The starting design was a 121-residue nanobody, seated against a largely helical face of a YCII-related domain-containing protein from Bacillales. All structures here were modeled, and every effect on binding is a prediction drawn from them rather than a measurement.

Target sequence: MKTYVAFLSMLDEEKSAQFRGEHLAYLEQMNKDGHIFAYGRFQDGSGGMVIYQAETLDEAKGYATADPFIKKGARKLDIKEWAMTPGAVQ

Starting binder sequence: DVQLVESGGGLVQPGGSLRLSCAASGFTFSSYSMGWFRQAPGKEREFIGAIMRSGIITYYEVSEKGRFTISRDNSKNTLYLQMNSLRPEDTAVYYCAATIILGRYRRESYWGQGTLVTVSS

Computed backbone of the complex, before any changes:
């Protein structure tokens, strides 16, 4: 099991507002299924990120590209494998 | 004990169809997403797609939407992969997988033994 950071950079503010509800519902379902470690928006409005857990990059890309924000062209996807070291916070 | 057993592989002609099954036990099947992977000789394991507990399906480009269909039957604890219009490049061992959450920072993937699909004239 590996960790993948999906950066969702702003492309279209109107589409982002339009599809935000569907995006959050998608992330909630993926989180319940154990595929998300964490997610959130950047406070400067430039976009957000979603941290997936997956066995392969192709699997992580599958999850990230099914996100309504990516499917509808609201955000640009950049995804990288991350050698995460968990912090001390419990 | 988590167990995943694939079946339905075999030899099929190009253009043919095949339905794979994955029988699951040892966990609450309906509470987790299930995925299909394949591995051709000498290649890295490829993601085909996954079906969420909600029924939402995610496909990766290699599976090409429309040729492969993932479904699940929670009453039978069974995951399916319907493959149509098969091509020689679809020849691979096909695996089902489940991700089981064991803790905040610990998840394990469980795999079946695989079922061989050979597409050849």
């Amino acid at each position: 099991m590996k960790t993948y950071v999906a950066f969702l950079s702003m492309l279209d503010e109107e589409k982002s507002a339009q599809f935000r509800g569907e995006h959050l519902a998608y992330l909630e379902q993926m989180n319940k299924d154990g595929h998300i470690f964490a997610y959130g928006r950047f406070q400067d409005g430039s976009g957000g990120m979603v941290i997936y857990q997956a066995e392969t990059l192709d699997e992580a890309k599958g999850y990230a590209t099914a996100d309504p924000f990516i499917k509808k062209g609201a955000r640009k996807l950049d995804i990288k494998e991350w050698a995460m070291t968990p912090g001390a916070v419990q | 004990d988590v167990q995943l057993v694939e079946s339905g592989g075999g030899l099929v002609q190009p253009g043919g169809s095949l339905r794979l099954s994955c029988a699951a036990s040892g966990f609450t099947f309906s509470s987790y997403s299930m995925g299909w992977f394949r591995q051709a000789p000498g290649k890295e394991r490829e993601f085909i797609g996954a079906i969420m507990r909600s029924g939402i399906i995610t496909y990766y480009e290699v599976s090409e939407k429309g040729r492969f269909t993932i479904s699940r039957d929670n009453s039978k604890n069974t995951l399916y992969l319907q493959m149509n219009s098969l091509r020689p490049e679809d020849t691979a061992v096909y695996y089902c997988a489940a991700t089981i959450i064991l803790g905040r920072y610990r998840r394990e993937s469980y795999w079946g033994q695989g079922t061989l699909v050979t597409v050849s004239s």

Residues are numbered sequentially along each chain, not by an antibody scheme. The binder's S33 in CDR1, M52 and R53 in CDR2, and I101 in CDR3 gathered around target M30, D33, G34 and H35, where a helix runs into a loop. Binder T58 lay against target Y63 and A66 on another helix. From CDR3, Y105 reached target F37, R107 hydrogen-bonded to target G34 and Q53, and S109 to target E55. The framework also took part, its F37, F47, Y60 and W111 covering the mostly acidic target patch of E55, D58, E59 and K61. Each candidate was made by substitution in the best binder so far, the incumbent.

When the binder carried M52L+S109R, its predicted affinity rose sharply, and this candidate became the incumbent. Leucine kept methionine's contacts with target M30 and D33 while exchanging H35 for Q29. At binder position 109, arginine gave up serine's hydrogen bond to target E55 but still lay against it, touched M1 and formed a salt bridge with E59. A compact hydrophobic group on the helix and a positive charge beside the acidic patch were both plausible benefits, though their shares could not be separated.

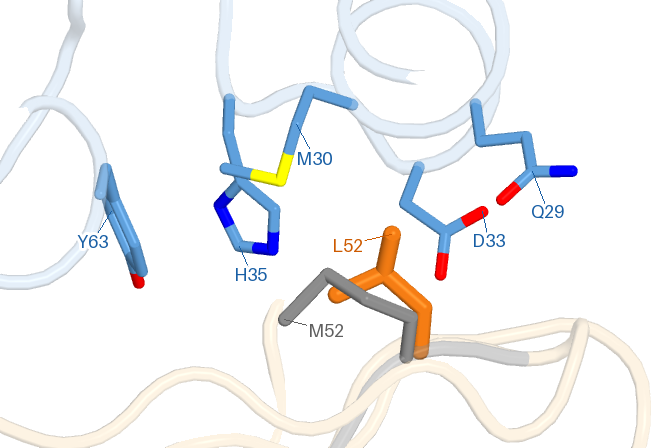
M52L is shown with the old side chain in gray, the new one in orange, and target Q29, M30, D33, H35 and Y63 in blue. The close-ups each come from a single predicted structure, whose polar contacts are dashed; the description keeps to bonds found in a majority of the models.

The L52Q+I101V candidate was set against the incumbent, and its predicted binding proved far inferior. Glutamine gained a hydrogen bond to target H35 but left Q29, while the shorter valine only grazed target G34, where isoleucine had covered both D33 and G34. Binder S54 also lost a hydrogen bond to target Q29. The new polar contact apparently could not repay these losses.

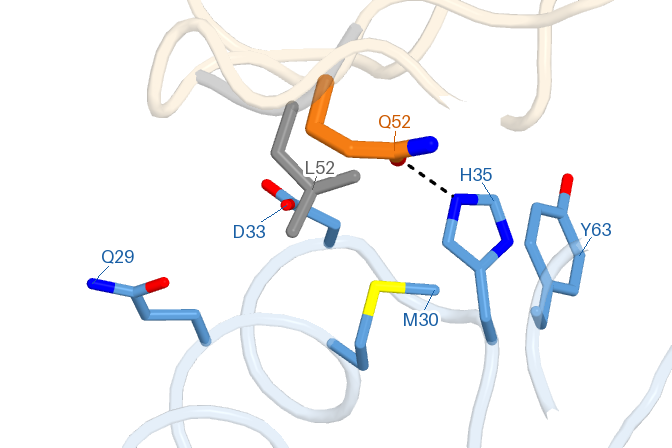
L52Q is shown with target Q29, M30, D33, H35 and Y63.

With L52K, the binder was expected to bind much less strongly. Leucine had rested on target Q29, M30 and D33, whereas the lysine variant could not be placed reliably. Although the acidic D33 was nearby, the likely difficulty was the cost of partly burying a charge beside the nonpolar M30.

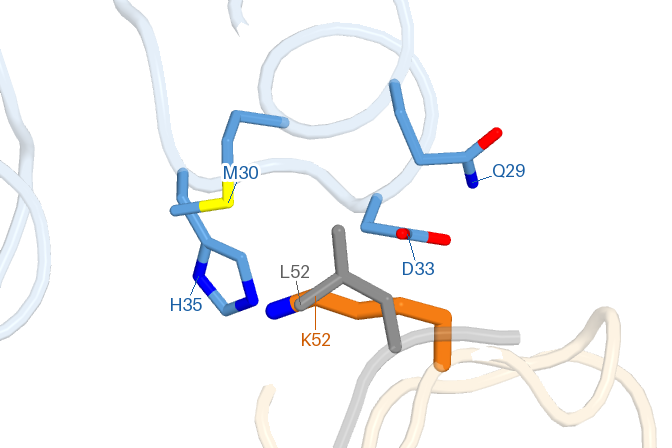
L52K is shown with target Q29, M30, D33 and H35.

When the binder carried S33Y, its predicted affinity fell. Serine had fitted against target D33 and H35 and hydrogen-bonded to the histidine; tyrosine still touched H35 but lacked that bond. Binder L52 also shifted from target Q29 and D33 toward H35, suggesting that the large ring disturbed its neighbors.

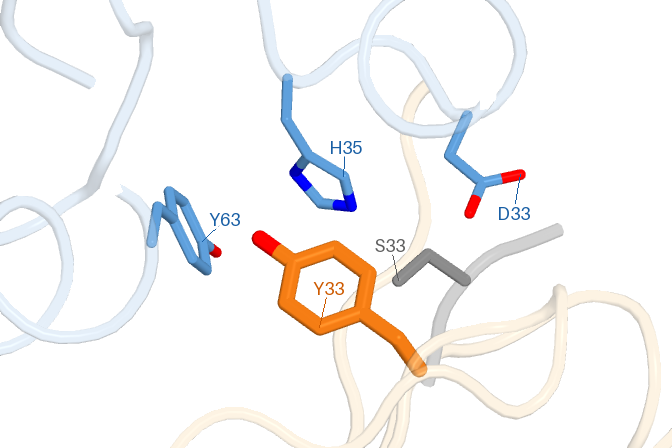
S33Y is shown with target D33, H35 and Y63.

Compared with the incumbent, Y32A+I101Y was far inferior in modeled binding. Binder Y32 had only brushed target D33, while I101 had sat against D33 and G34. No dependable pose emerged for the candidate. Tyrosine may have crowded the target loop, or alanine may have left CDR1 less well supported.

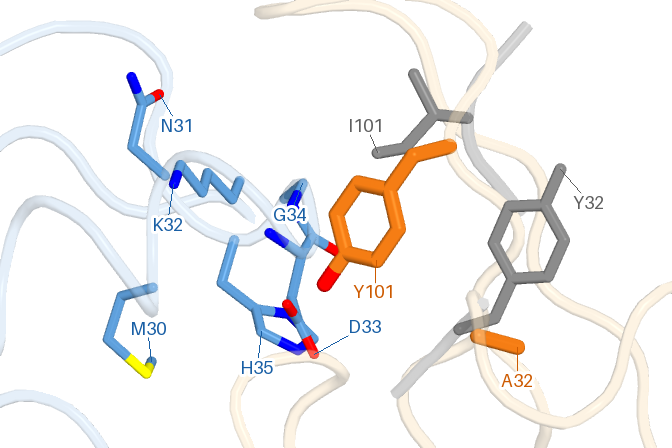
Y32A+I101Y is laid onto the earlier design's pose, with target M30, N31, K32, D33, G34 and H35.

With R104G+R107I, the binder was expected to bind more strongly, and both substitutions were carried forward. R107 had hydrogen-bonded to target Q53 and the backbone of G34 and I36. Isoleucine made none of those bonds and instead nestled against M1, G34 and Q53. Interfacial hydrogen bonds must repay the cost of shedding water, so nonpolar packing may have been the better bargain. Binder position 104 made no lasting contact in either form, but glycine could have helped through loop shape or charge.

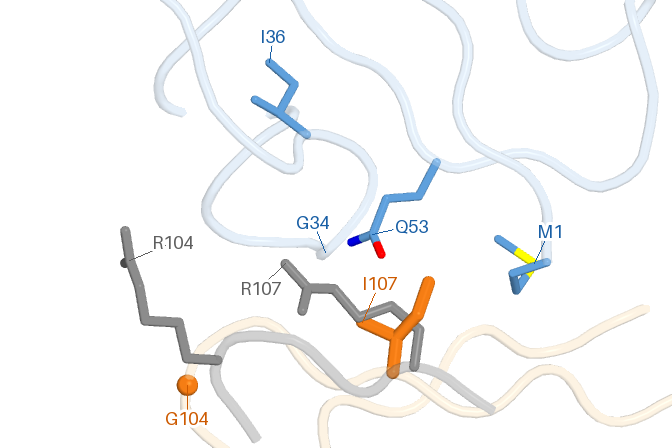
R104G+R107I is shown with target M1, G34, I36 and Q53.

When the binder carried I101L+R109T, its predicted affinity fell steeply, and its placement became uncertain. Threonine, short and neutral, could not reproduce the salt bridge from R109 to target E59. Leucine also changed the branching of the side chain that had met target D33 and G34, so either substitution might have been responsible.

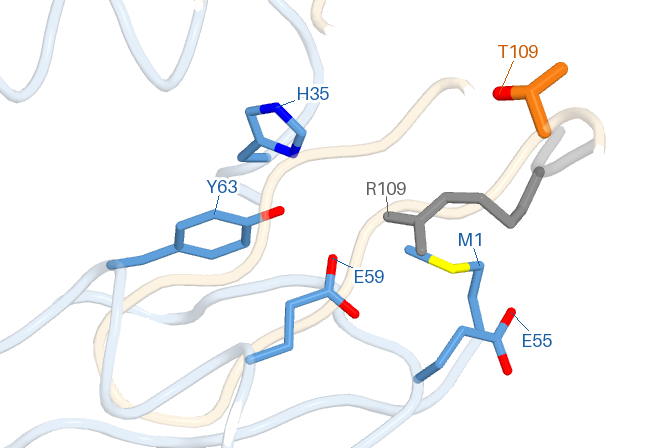
R109T is laid onto the earlier design's pose, with target M1, H35, E55, E59 and Y63.

The L52R+R53H candidate was weighed against the incumbent, and its computed binding was far inferior. No convincing complex was obtained. Arginine put a charge where leucine had met target M30, as lysine had done earlier. Histidine, shorter and usually neutral, was also unlikely to preserve the salt bridge from binder R53 to target D33 or its hydrogen bond to the backbone of K32.

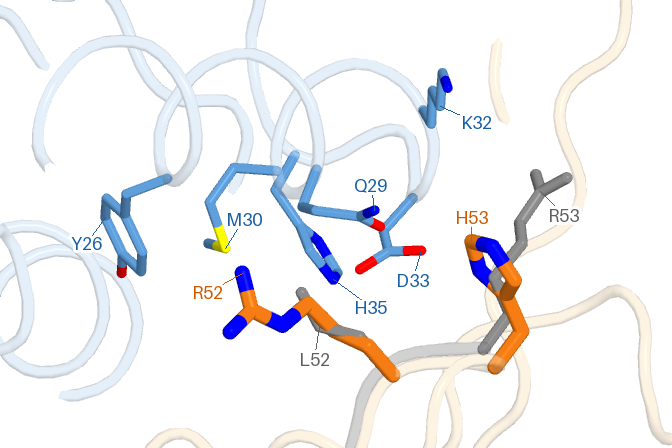
L52R+R53H is shown with target Y26, Q29, M30, K32, D33 and H35.

With S33N+T99H, the binder was predicted to hold the target much more weakly. Binder S33 and T99 had both touched target H35, the serine through a hydrogen bond as well. Enlarging both at once may have overfilled the space around that histidine, though there was no trustworthy pose in which to check this.

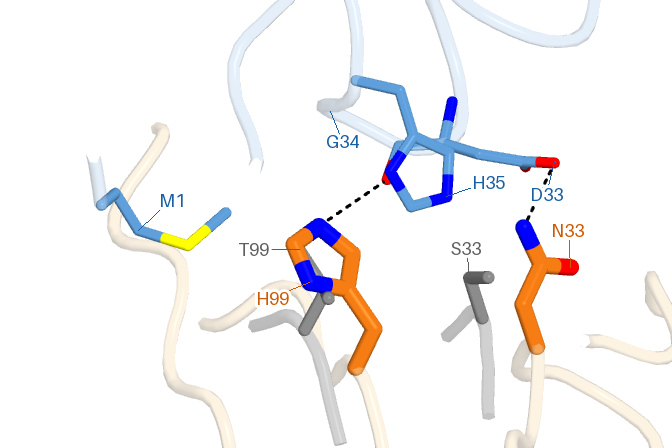
S33N+T99H is shown with target M1, D33, G34 and H35.

When the binder carried T58L, its predicted affinity rose, giving a new incumbent. Leucine retained threonine's contacts with target Y26, Y63 and A66 and extended to M30. These residues form a largely hydrophobic surface spanning two helices, which a larger nonpolar side chain probably filled better. Elsewhere, binder Y60 gained contact with target G62, while binder R53 and R109 eased away from target K32 and M1, respectively.

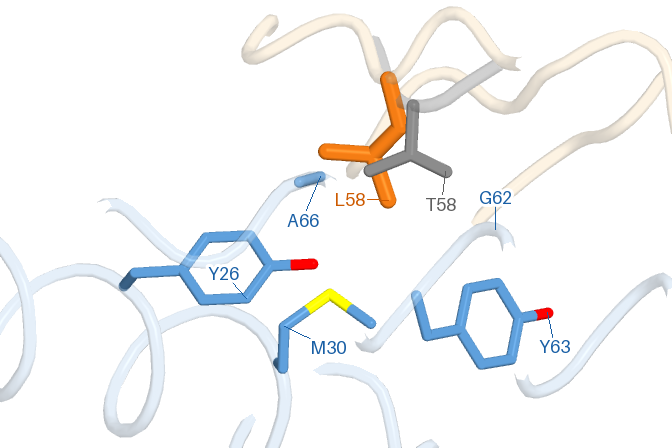
T58L is shown with target Y26, M30, G62, Y63 and A66.

Set against the incumbent, R53S+I101T was superior in predicted binding and took its place. Serine surrendered arginine's salt bridge with target D33 and its bond to the K32 backbone, but hydrogen-bonded to Q29 and D33 while keeping its own backbone bond to D33. Threonine stayed on target D33 and released G34. Binder Y105 also gained contact with target F37 and a backbone hydrogen bond to target Q53. Small polar groups may have let the loops settle better, although neither substitution could be credited alone.

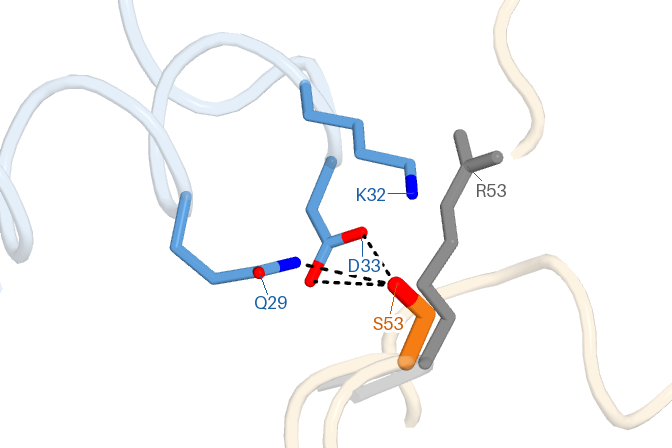
R53S is shown with target Q29, K32 and D33.

With S33N+L58V, the binder was expected to bind far less strongly. Asparagine preserved serine's contacts and even added a hydrogen bond to target Y63. Valine, however, lay on target G62, Y63 and A66, no longer reaching Y26 and M30 as leucine had. Losing that span between helices was a plausible cause, though the larger residue at binder position 33 may also have carried a cost.

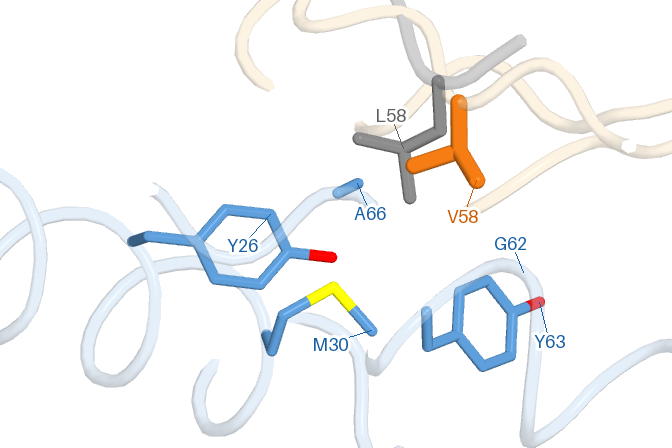
L58V is shown with target Y26, M30, G62, Y63 and A66.

When the binder carried L58R+R109S, its predicted affinity dropped sharply, and no reliable arrangement was found. The pair introduced a charge where leucine had covered target Y26, M30 and Y63, and removed the charge that had paired with target E59. Both changes could reasonably have hurt.

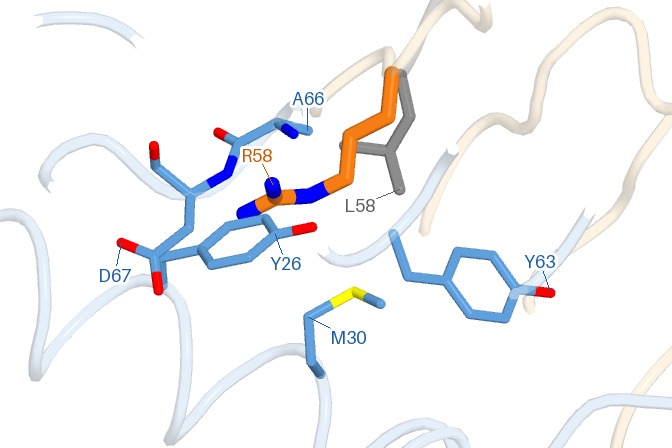
L58R is laid onto the earlier design's pose, with target Y26, M30, Y63, A66 and D67.

The S53N candidate was compared with the incumbent, and its modeled binding was far inferior. Asparagine kept the hydrogen bond to target Q29 and the backbone bond to D33, but lost serine's side-chain bond to D33. Packing also lapsed between binder S33 and target H35, binder L58 and target Y26, and binder T101 and target D33. Polarity alone evidently did not suffice; the position of serine's hydroxyl probably mattered.

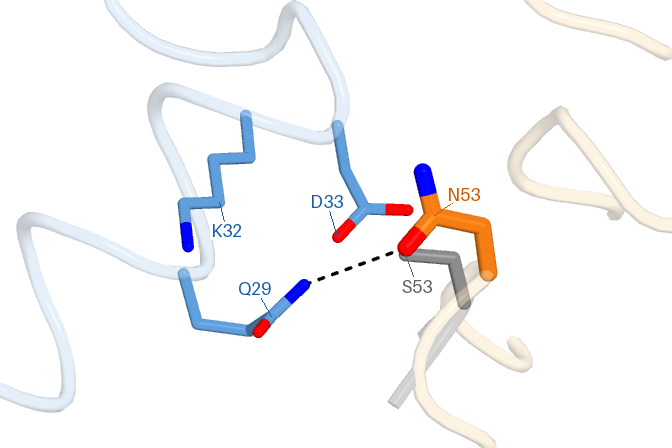
S53N is shown with target Q29, K32 and D33.

With S53P+T101I, the binder was predicted to bind much less tightly. Proline, having neither a hydroxyl nor a backbone amide hydrogen, touched target D33 but made none of serine's hydrogen bonds. Isoleucine regained target G34, while binder F47 lost its backbone bond to target D58. Since earlier incumbents had accommodated I101, proline was the likelier source of most of the damage.

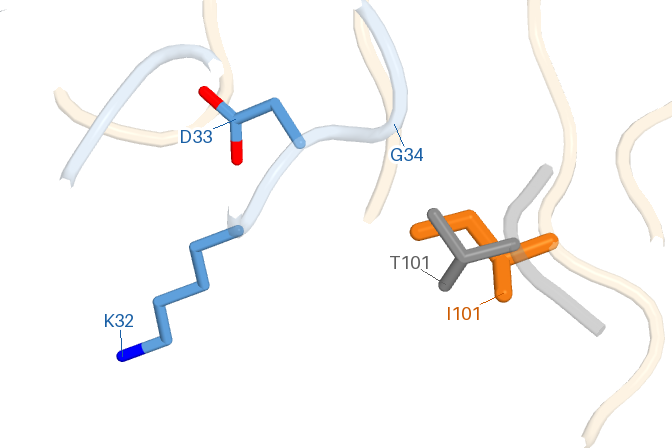
T101I is shown with target K32, D33 and G34.

When the binder carried L52V, its predicted affinity declined. Valine remained on target Q29 but fell short of M30, and a new hydrogen bond from binder S54 to target Q29 did not make up the difference. The position seemed to need reach as well as hydrophobicity.

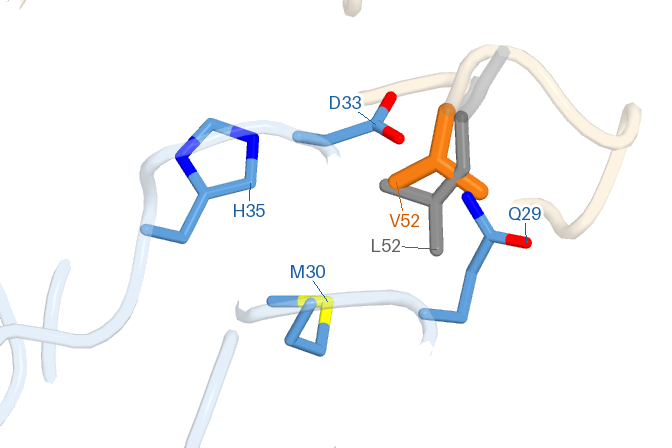
L52V is shown with target Q29, M30, D33 and H35.

Against the incumbent, S33H+Y105H was far inferior in computed binding and had no well-defined pose. One histidine placed a ring where serine had bonded to target H35, recalling S33Y. The other replaced the tyrosine that had leaned on target F37 and bonded through its backbone to Q53. Crowding at the former site or poorer packing at the latter could have explained the loss.

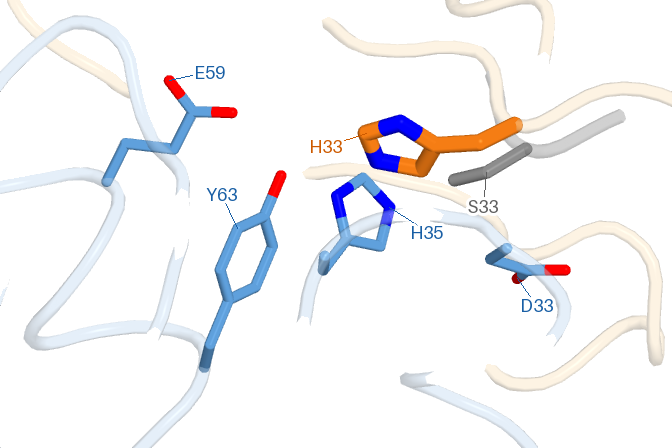
S33H is shown with target D33, H35, E59 and Y63.

With S53R+T99P, the binder was expected to bind far more weakly, and it could not be positioned with confidence. Arginine removed the hydroxyl that had bonded to target Q29 and D33, yet earlier incumbents had tolerated it. Suspicion therefore fell more on proline, which replaced the threonine beside target H35 and may have distorted the base of CDR3.

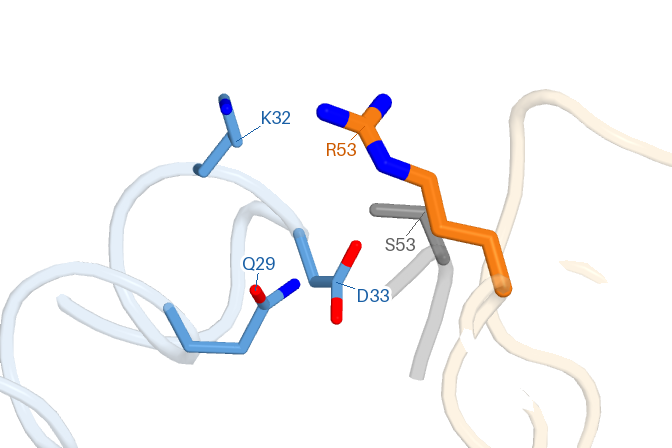
S53R is shown with target Q29, K32 and D33.

When the binder carried L58T+I107R, its predicted affinity fell greatly. Both positions had reverted to their starting residues. Threonine touched target Y63 and A66 but missed Y26 and M30, and arginine recovered hydrogen bonds to target G34 and Q53 while losing M1. Binder F47 and Y60 also withdrew from target G62, and binder E46 came close to the similarly charged target D58. The result was consistent with nonpolar packing serving better at this pair of positions.

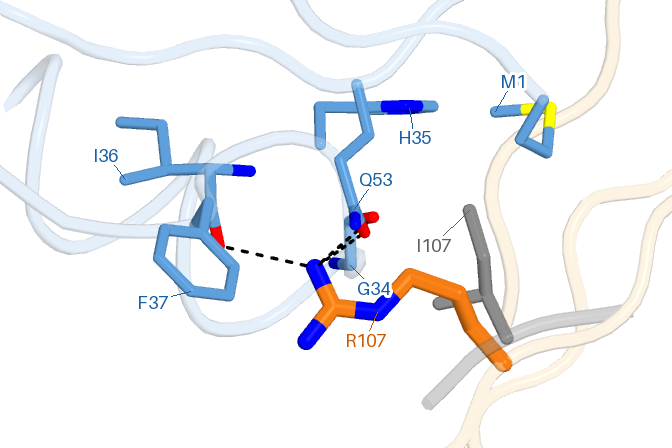
I107R is shown with target M1, G34, H35, I36, F37 and Q53.

The best design overall was therefore M52L+R53S+T58L+I101T+R104G+R107I+S109R. It was predicted to bind far better than the starting nanobody, and its interface was modeled with confidence.

Final binder sequence: DVQLVESGGGLVQPGGSLRLSCAASGFTFSSYSMGWFRQAPGKEREFIGAILSSGIILYYEVSEKGRFTISRDNSKNTLYLQMNSLRPEDTAVYYCAATITLGGYRIERYWGQGTLVTVSS

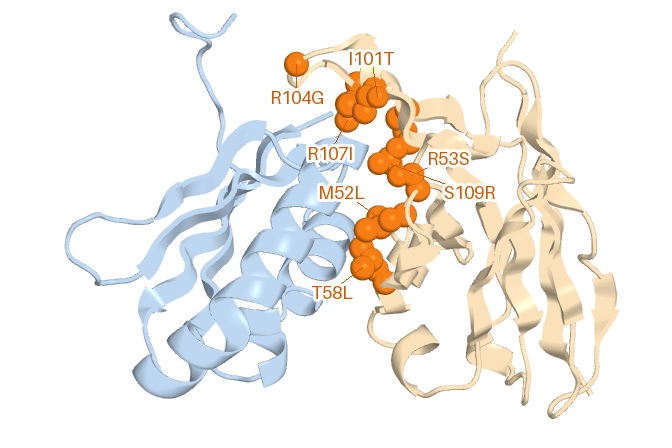
The whole final complex is shown with the target in pale blue, the binder in pale orange, and side chains that differ from the start as orange spheres.

For this target, the predictions favored hydrophobic packing surrounded by closely fitted polar contacts. The clearest evidence came from single substitutions. Leucine was preferred at binder position 52, against target Q29 and M30, and at position 58, against target Y26, M30 and Y63. Serine was preferred at binder position 33, bonding to target H35, and at position 53, bonding to target Q29 and D33.

Paired substitutions gave less direct support for isoleucine at binder position 107 beside target M1, G34 and Q53, arginine at 109 opposite target E59, threonine at 101 on target D33, and glycine at 104. Binder T99 and Y105 covered target H35 and F37, respectively. Framework residues F37, R45, F47, Y60 and W111 met the acidic patch and its surroundings, although alternatives there went untested.

The predictions argued against charged or shorter side chains at binder positions 52 and 58, added bulk at 33, and asparagine at 53. Candidates with proline at 53 or 99, or with R109 removed, also fared poorly. Extra hydrogen bonds did not rescue predicted binding in any candidate that gave up either of the two leucines.